Biochemist: The target is a nucleotidyltransferase domain-containing protein from an unclassified Mesorhizobium.

Target sequence: MQSTAHFSLKNQIPTEPLRELLSHFHSIKSAFVYGSVAKGTDTERSDIDLMVVGDNLNLSELYSAAQNAELRLGRKVSPTFLSPEEWQRKASQKGSFVRKVSTLPKIFLIGSEKDLQAWASKN

Starting binder: SIKEITKALIRIAKARIRYLFYYLVYSYRQKKANAGDGRKYRRYAREVRETEELLREAQDRWLKLEDLNVQLN

This is the structural model for those sequences.
């Protein structure tokens, strides 16, 4: 992880405003970027796909934070909000979008891959 | 087929537009609820709760469309 702190500018810039804004929400258990940004195939016009997992999420404040991040980044942020139970159930479901996302590269803003794996294994 | 994929992508785009519309409406009503007096506050608080439900419903609809898109591709 420390060696990746030397990301190129195009790999690091899209995530830091989001990490800062999301850090104020203690209800978030895990948050990560996925899609083209996480794969490193994005352009400056690509959306930033964001997954947020937590209980009792305050959607109005989270959507407002995402909009603030969009203004700072000049790029659209497409957030998805799930409870840990919803994440676990959907990630275990064959053919689901969440299961596909669970197998693809992620850039974590809050939490880690261990958190997601612990929830998926509870079944 | 290409036609089925195109239909799914259009449904996804429409759901995201509807989602953005409710997001903007929700943000406006949240500000009014926090600033209002007692009678207006209760009305705006109800509107905020109703809009949160609509936002959740829009996300659920969008996720179902994304599941379909995964299954078609």
């Amino acid at each position: 992880m420390q060696s990746t702190a030397h990301f190129s500018l195009k790999n690091q810039i899209p995530t830091e405003p989001l990490r800062e804004l999301l850090s104020h929400f203690h209800s978030i258990k895990s948050a990560f970027v996925y899609g083209s940004v996480a794969k490193g195939t994005d352009t400056e016009r690509s959306d930033i796909d964001l997954m947020v997992v937590g209980d009792n999420l305050n959607l109005s404040e989270l959507y407002s934070a995402a909009q603030n991040a969009e203004l700072r980044l000049g790029r659209k942020v497409s957030p998805t909000f799930l409870s840990p139970e919803e994440w676990q159930r959907k990630a275990s479901q064959k053919g689901s979008f969440v299961r596909k996302v669970s197998t693809l590269p992620k850039i974590f803003l809050i939490g880690s891959e261990k958190d997601l794996q612990a929830w998926a294994s509870k079944n | 087929s290409i036609k089925e994929i195109t239909k799914a992508l259009i449904r996804i785009a429409k759901a995201r537009i509807r989602y953005l519309f409710y997001y903007l409406v929700y943000s406006y009503r949240q500000k009014k609820a926090n600033a209002g007096d007692g009678r207006k506050y209760r009305r705006y608080a109800r509107e905020v709760r109703e809009t949160e439900e609509l936002l959740r419903e829009a996300q659920d609809r969008w996720l179902k469309l994304e599941d379909l898109n995964v299954q078609l591709n």

Structural biologist: Every structure and binding effect here is computed, not measured.

Biochemist: In the binder's second helix, R56 rests on target L59, L63 on target T80 and F97, and E66 on target F97. Is R56H/L63K/E66Q better, worse or equivalent?

Structural biologist: Far better, by prediction, so it becomes the best design so far. H56 makes no stable contact and Q66 stays on target F97, while K63 pairs with target E86 and hydrogen-bonds to the target's F81 backbone. The binder also shifts, letting its K14 and R18 pair with target D47 and E70. Charge matching may help, but no mutation is isolated.

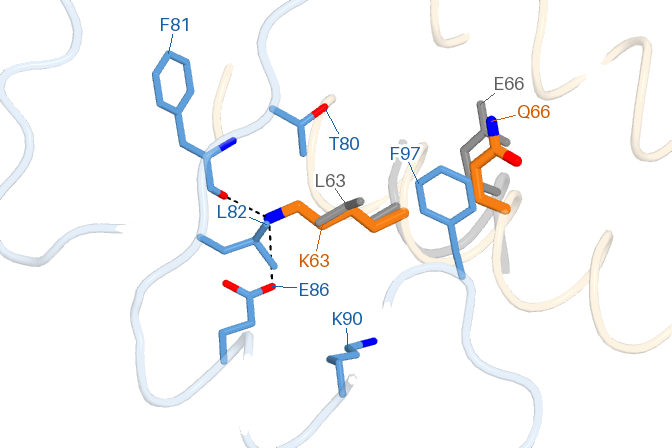
L63K and E66Q near target F81, E86 and F97, with old side chains gray, new ones orange and target residues blue. In every panel, a dashed line is a polar contact in that particular model; the discussion ignores those that don't recur across predictions.

Biochemist: First-helix R18 pairs with target E70, and V25, further along, touches target Y63, S64 and Q67. K63 pairs with target E86. How would R18E/V25E/K63M fare?

Structural biologist: Likely worse. E18 pairs with target K76 but sits near the target's acidic D47, E25 loses target Y63, and M63 settles on target F97 and V98. The added negative charge probably suits this acidic surface poorly.

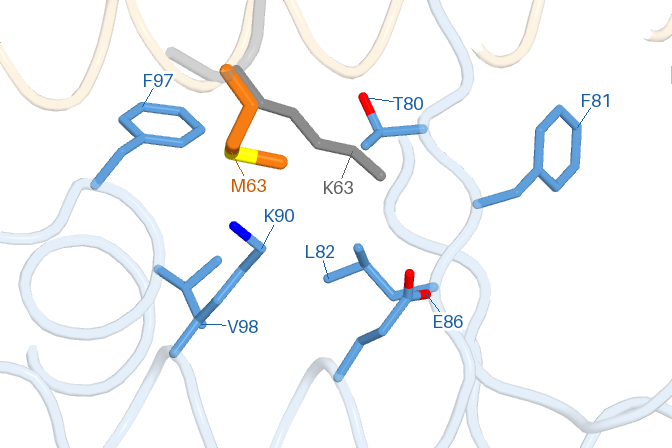
K63M near target E86, F97 and V98.

Biochemist: First-helix R29 hydrogen-bonds to target S64, Q67 and N68, and second-helix Q59 to target Y63 and the P79 backbone. True or false: R29N/Q59R costs binding.

Structural biologist: True, the predicted loss is large, and no reliable binding mode emerges. Asparagine may be too short to reach, or arginine too long to fit.

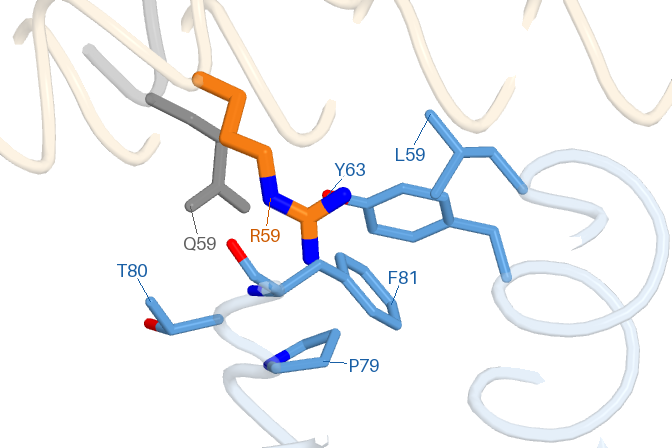
Q59R laid onto the earlier pose, near target Y63 and P79.

Biochemist: In the first helix, Y22 hydrogen-bonds to target E70, and Y28 lies against target S60 and E61, hydrogen-bonding to the latter. Q66 touches target F97. Does Y22Q/Y28W/Q66A hurt?

Structural biologist: Yes, predicted binding falls sharply, and the binder can't be placed with confidence. Tryptophan's bulk or alanine's short reach could be responsible.

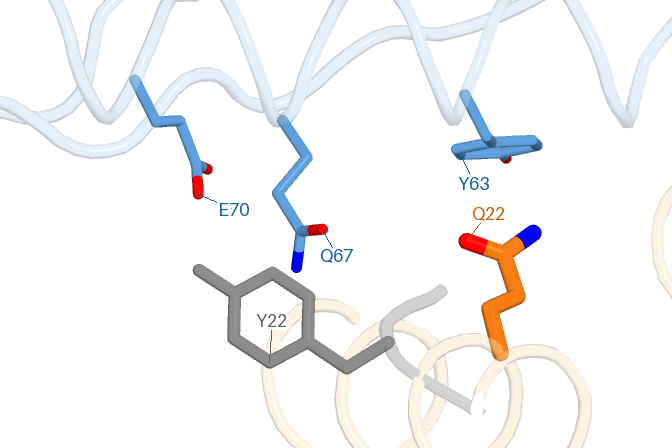
Y22Q laid onto the earlier pose, near target Q67 and E70.

Biochemist: Y22 hydrogen-bonds to target E70, and second-helix E52 and Q71 to target S60 and the G95 backbone, respectively. Would Y22F/E52D/Q71N be preferred over the best design so far?

Structural biologist: No, it is predicted to bind far worse, with no trustworthy pose. Removing a hydroxyl and shortening two side chains may weaken several hydrogen bonds together.

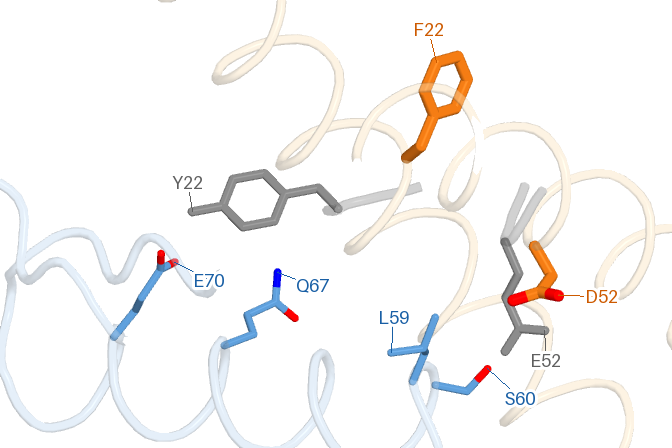
E52D and Y22F laid onto the earlier pose, near target S60 and E70.

Biochemist: First-helix F21 covers target Y63, A66, Q67 and E70, and second-helix L55 also touches target Y63. What happens with F21V/L55Y?

Structural biologist: Predicted binding decreases. Y55 hydrogen-bonds to target Y63 and reaches target L59 and F81, but V21 keeps only target Y63, and binder R18 leaves target E70. The tyrosine apparently can't replace the lost coverage.

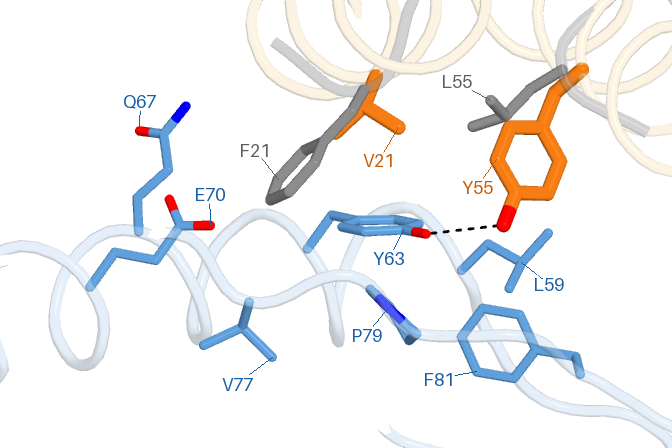
F21V and L55Y near target L59, Y63 and F81.

Biochemist: Besides pairing with target E70, R18 hydrogen-bonds to the target's V77 backbone. Y28 hydrogen-bonds to target E61. How do you rate R18I/Y28F?

Structural biologist: Far worse in the prediction, which leaves the pose uncertain. Neither new side chain can form those bonds, a plausible cost on such a polar surface.

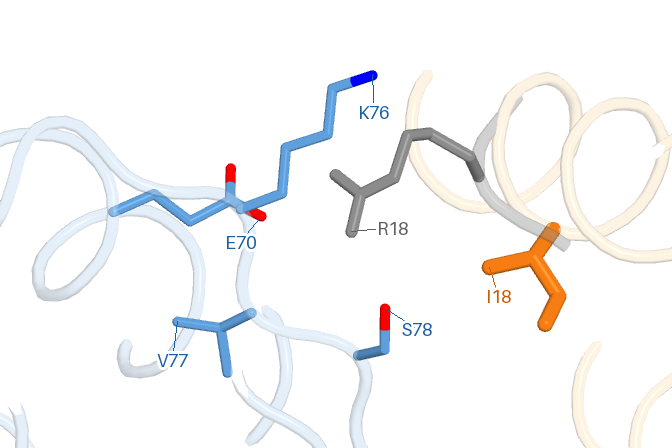
R18I laid onto the earlier pose, near target E70, K76 and V77.

Biochemist: First-helix K14 pairs with target D47, Y22 hydrogen-bonds to target E70, and K63 pairs with target E86. How would the binder fare carrying K14R/Y22S/K63H?

Structural biologist: Likely on par, so the best design so far stands. S22 only grazes target Q67 and H63 rests on target T80, while R14 engages target D47, D49 and S78. Arginine's broad charged tip may offset the losses. Neither Y22 nor K63 looks indispensable.

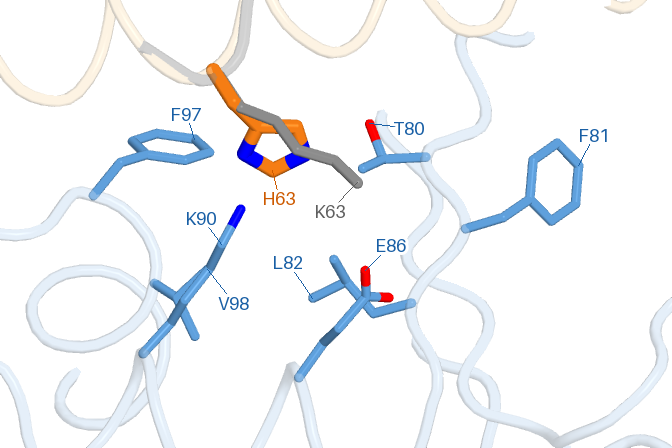
K63H near target T80, F81 and E86.

Biochemist: R18 sits by target E70 and K76, and Y28 by target S60 and E61. True or false: R18T/Y28R costs binding.

Structural biologist: True, heavily so in the prediction. The binder docks differently, with T18 on target S60 and R28 paired with target E70. That acid may attract whichever arginine is available.

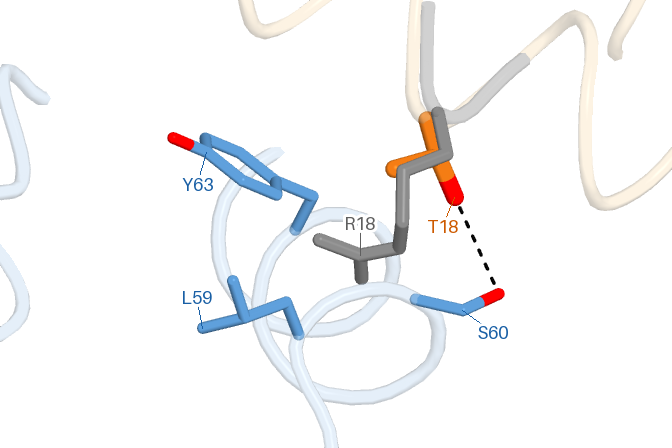
R18T near target L59, S60 and Y63, with the old binder laid onto the new pose.

Biochemist: E52 hydrogen-bonds to target S60, and V70, late in the second helix, nestles against target G95, F97 and K100. Does E52G/V70E hurt?

Structural biologist: Yes, it is expected to bind far worse, and no convincing complex forms. Glycine can loosen a helix, and glutamate may sit badly against an aromatic ring, even with a lysine nearby.

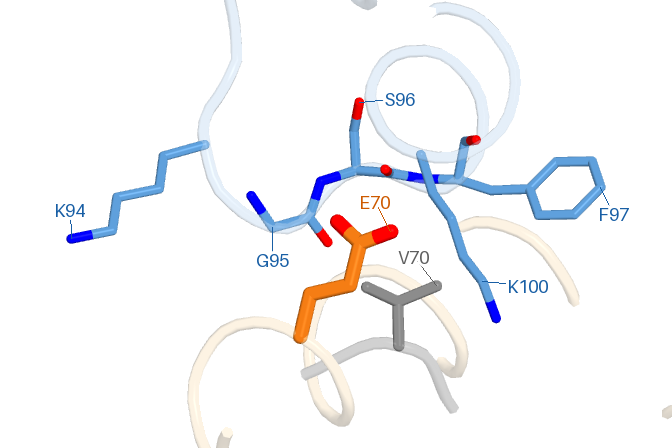
V70E laid onto the earlier pose, near target G95, F97 and K100.

Biochemist: Y28 contacts target S60 and E61, while H56 has no lasting partner. Would Y28N/H56R be preferred?

Structural biologist: Yes, it is predicted to bind better and becomes the best design so far. N28 still touches target S60 and hydrogen-bonds to target E61, and the restored R56 rests on target L59. Binder R18 adds target D47 and S78. A smaller polar residue may let the helix seat better, though either mutation could explain the gain.

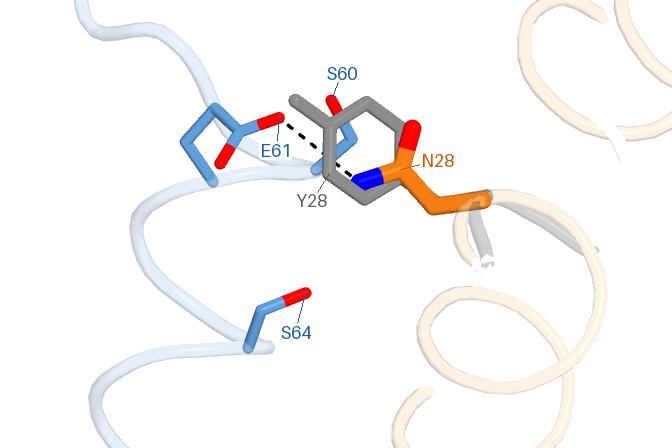
Y28N near target S60, E61 and S64.

Biochemist: In that design, K14 pairs with target D47, K63 contacts target F81, L82 and E86, and Q66 touches target F97. What does K14R/K63L/Q66E do?

Structural biologist: Predicted binding stays put, so the mutant isn't kept. L63 and E66 both lie on target F97, and R14 again engages target D47, D49 and S78, perhaps compensating for the lost salt bridge to target E86.

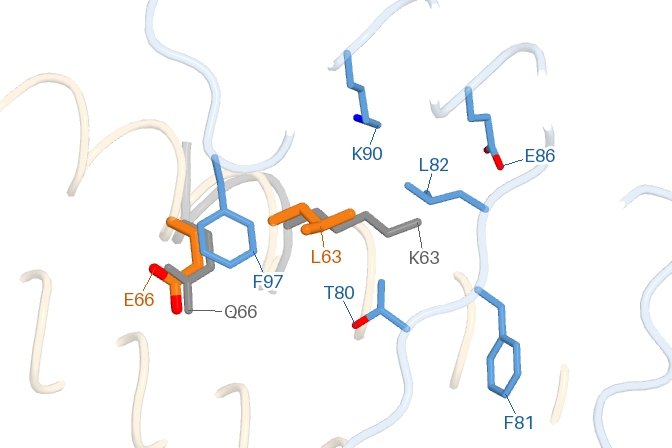
K63L and Q66E near target E86 and F97.

Biochemist: R18 now bridges target D47 and E70 and hydrogen-bonds to target V77 and S78. Y22 touches target Q67 and E70, and V25 target Y63, S64 and Q67. Is R18K/Y22L/V25M better, worse or equivalent?

Structural biologist: Far worse, as modelled. K18 keeps only target E70, M25 only target S64, and L22 has no stable partner. Charge alone seems insufficient at binder position 18, since lysine lacks arginine's spread of hydrogen-bond donors, though the other mutations may contribute.

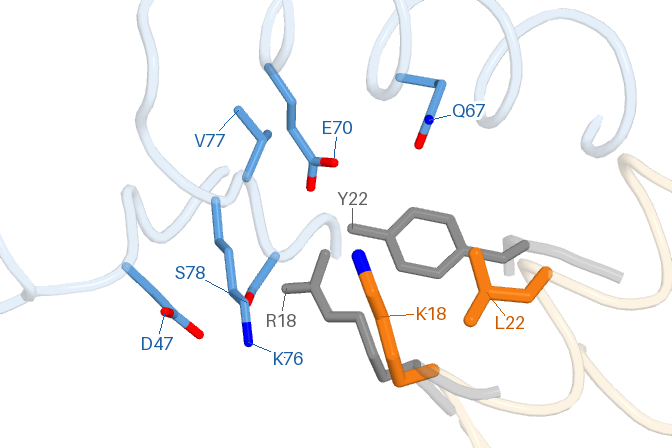
R18K and Y22L near target D47, Q67 and E70.

Biochemist: E52 touches target L59 and hydrogen-bonds to the target's S60 backbone, while L55 leans on target Y63. How would E52H/L55Y fare?

Structural biologist: Likely far worse, with no dependable pose. The earlier mutant containing Y55 still docked, which casts some suspicion on the histidine, although the backgrounds differ.

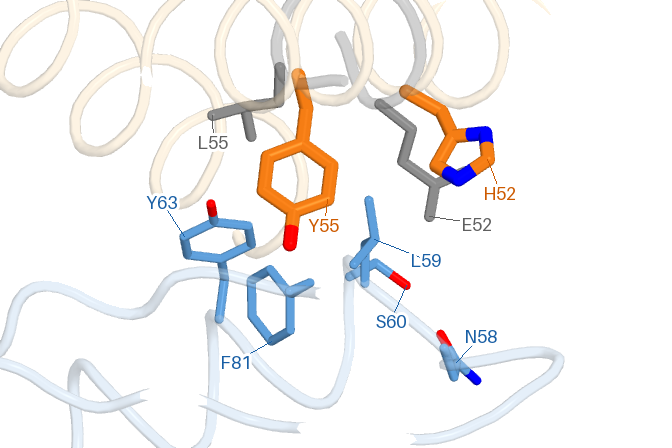
E52H and L55Y laid onto the earlier pose, near target L59, S60 and Y63.

Biochemist: F21 and its first-helix neighbor L24 both lie on target Y63, and L24 also touches target L59 and S60. True or false: F21Y/L24R costs binding.

Structural biologist: True, the computed loss is large and the placement unreliable. Burying a hydroxyl and a charge in this oily patch is probably costly.

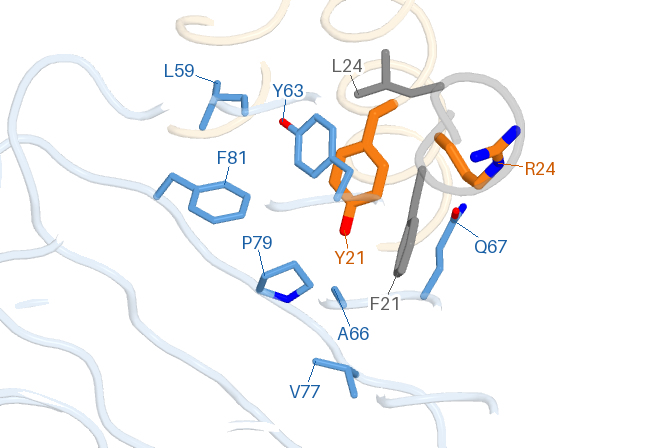
F21Y and L24R near target L59, Y63 and A66.

Biochemist: K14 pairs with target D47, L24 fits against target L59, S60 and Y63, and V70 against target G95, F97 and K100. Does K14R/L24F/V70A hurt?

Structural biologist: Yes, badly, according to the prediction, which finds no clear pose. R14 appears in two mutants that hold level, so crowding by F24 or a gap at A70 is the likelier cause.

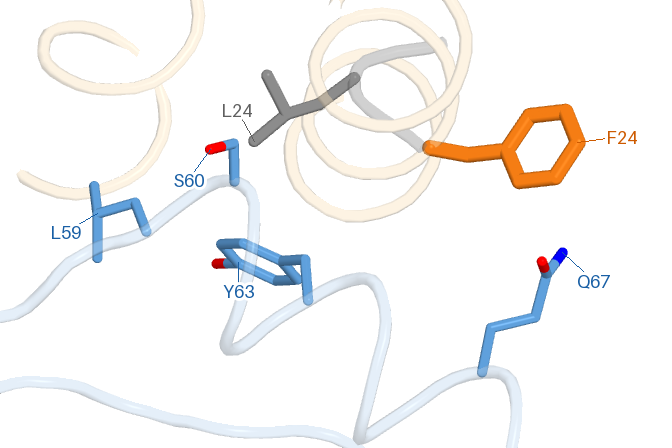
L24F laid onto the earlier pose, near target L59, S60 and Y63.

Biochemist: F21 spans target Y63, A66, Q67 and E70, N28 hydrogen-bonds to target E61, and Q71 to the target's G95 backbone. Would F21V/N28R/Q71N be preferred?

Structural biologist: No, the best design so far is predicted to bind far better. N71 keeps its bond, but V21 touches only target Y63 and Q67, and R28 bonds to target S60 and S64 instead. Binder R18 loses target D47, V77 and S78, suggesting that the first helix sits less well.

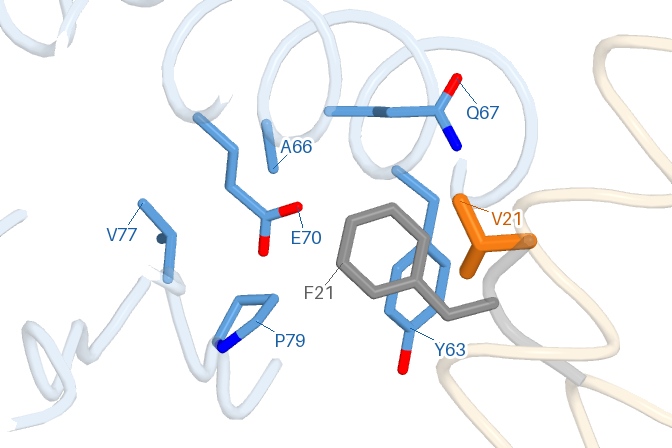
F21V near target Y63, A66, Q67 and E70.

Biochemist: Q59 hydrogen-bonds to target Y63 and the P79 backbone, and Q66 lies on target F97. What happens with Q59F/Q66V?

Structural biologist: Predicted binding drops steeply, and the docking is uncertain. Phenylalanine can't make glutamine's hydrogen bonds, and valine is shorter and less comfortable in a helix, so either might matter.

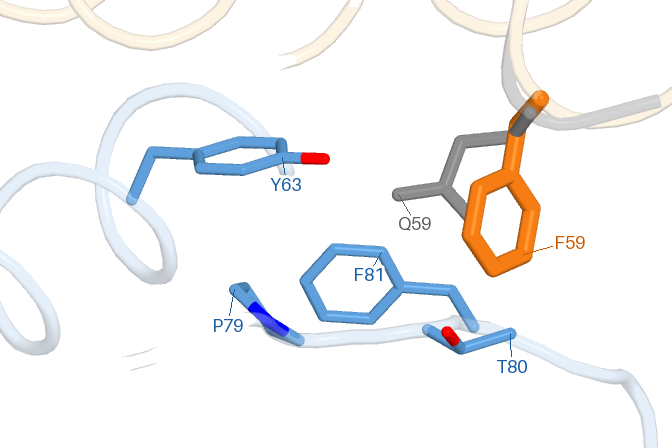
Q59F laid onto the earlier pose, near target Y63 and P79.

Biochemist: L24, E52 and L55 together surround target L59, S60 and Y63. How do you rate L24Y/E52D/L55A?

Structural biologist: Far worse by prediction, without a credible pose. Enlarging one side chain while shortening two probably spoils the fit.

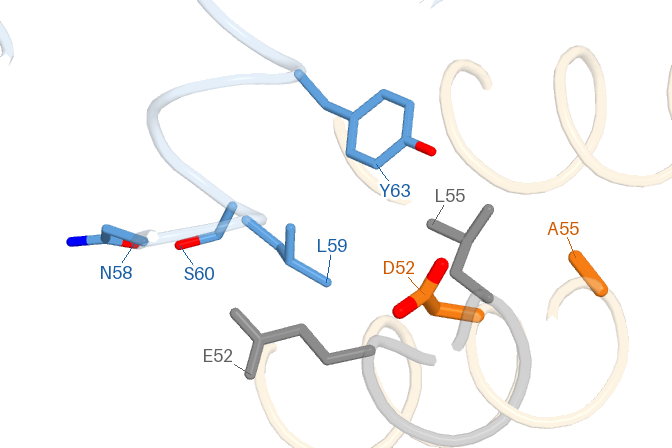
E52D and L55A laid onto the earlier pose, near target L59, S60 and Y63.

Biochemist: Which design is best overall?

Structural biologist: The Y28N/H56R mutant, which differs from the start by Y28N/L63K/E66Q. It is predicted to bind far better than the start, with a confidently modelled interface.

Final binder: SIKEITKALIRIAKARIRYLFYYLVYSNRQKKANAGDGRKYRRYAREVRETEELLREAQDRWKKLQDLNVQLN

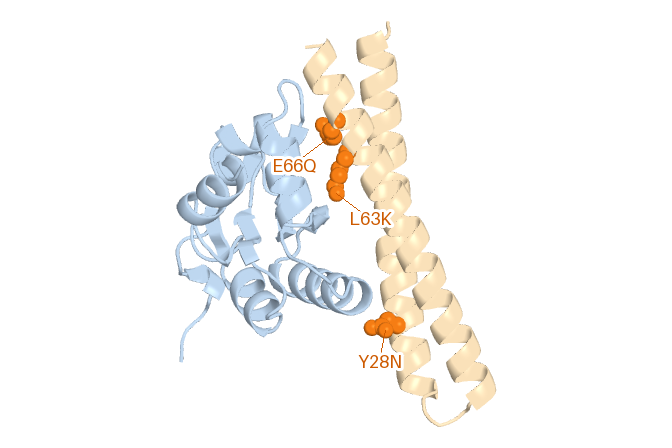
The final complex, with the target pale blue, the binder pale orange and side chains that differ from the start as orange spheres.

Biochemist: So what does this target want from a binder?

Structural biologist: The predictions favor a nonpolar core around target L59 and Y63, supplied by binder F21, L24, V25 and L55, and a second patch on target F97, supplied by binder W62, Q66 and V70. They favor arginine at binder position 18, between target D47 and E70, and lysine or arginine at 14. Binder E52 and Q59 supply hydrogen bonds to the target backbone, and a small polar residue suits binder position 28, beside target E61. Binder K63 complements target E86, although histidine or leucine is tolerated there alongside R14.

They disfavor replacing binder R18, E52 or Q59, shrinking F21, enlarging L24, and putting charge at 24, 25 or 70. Since the mutations all come in groups, these preferences for single positions remain inferences.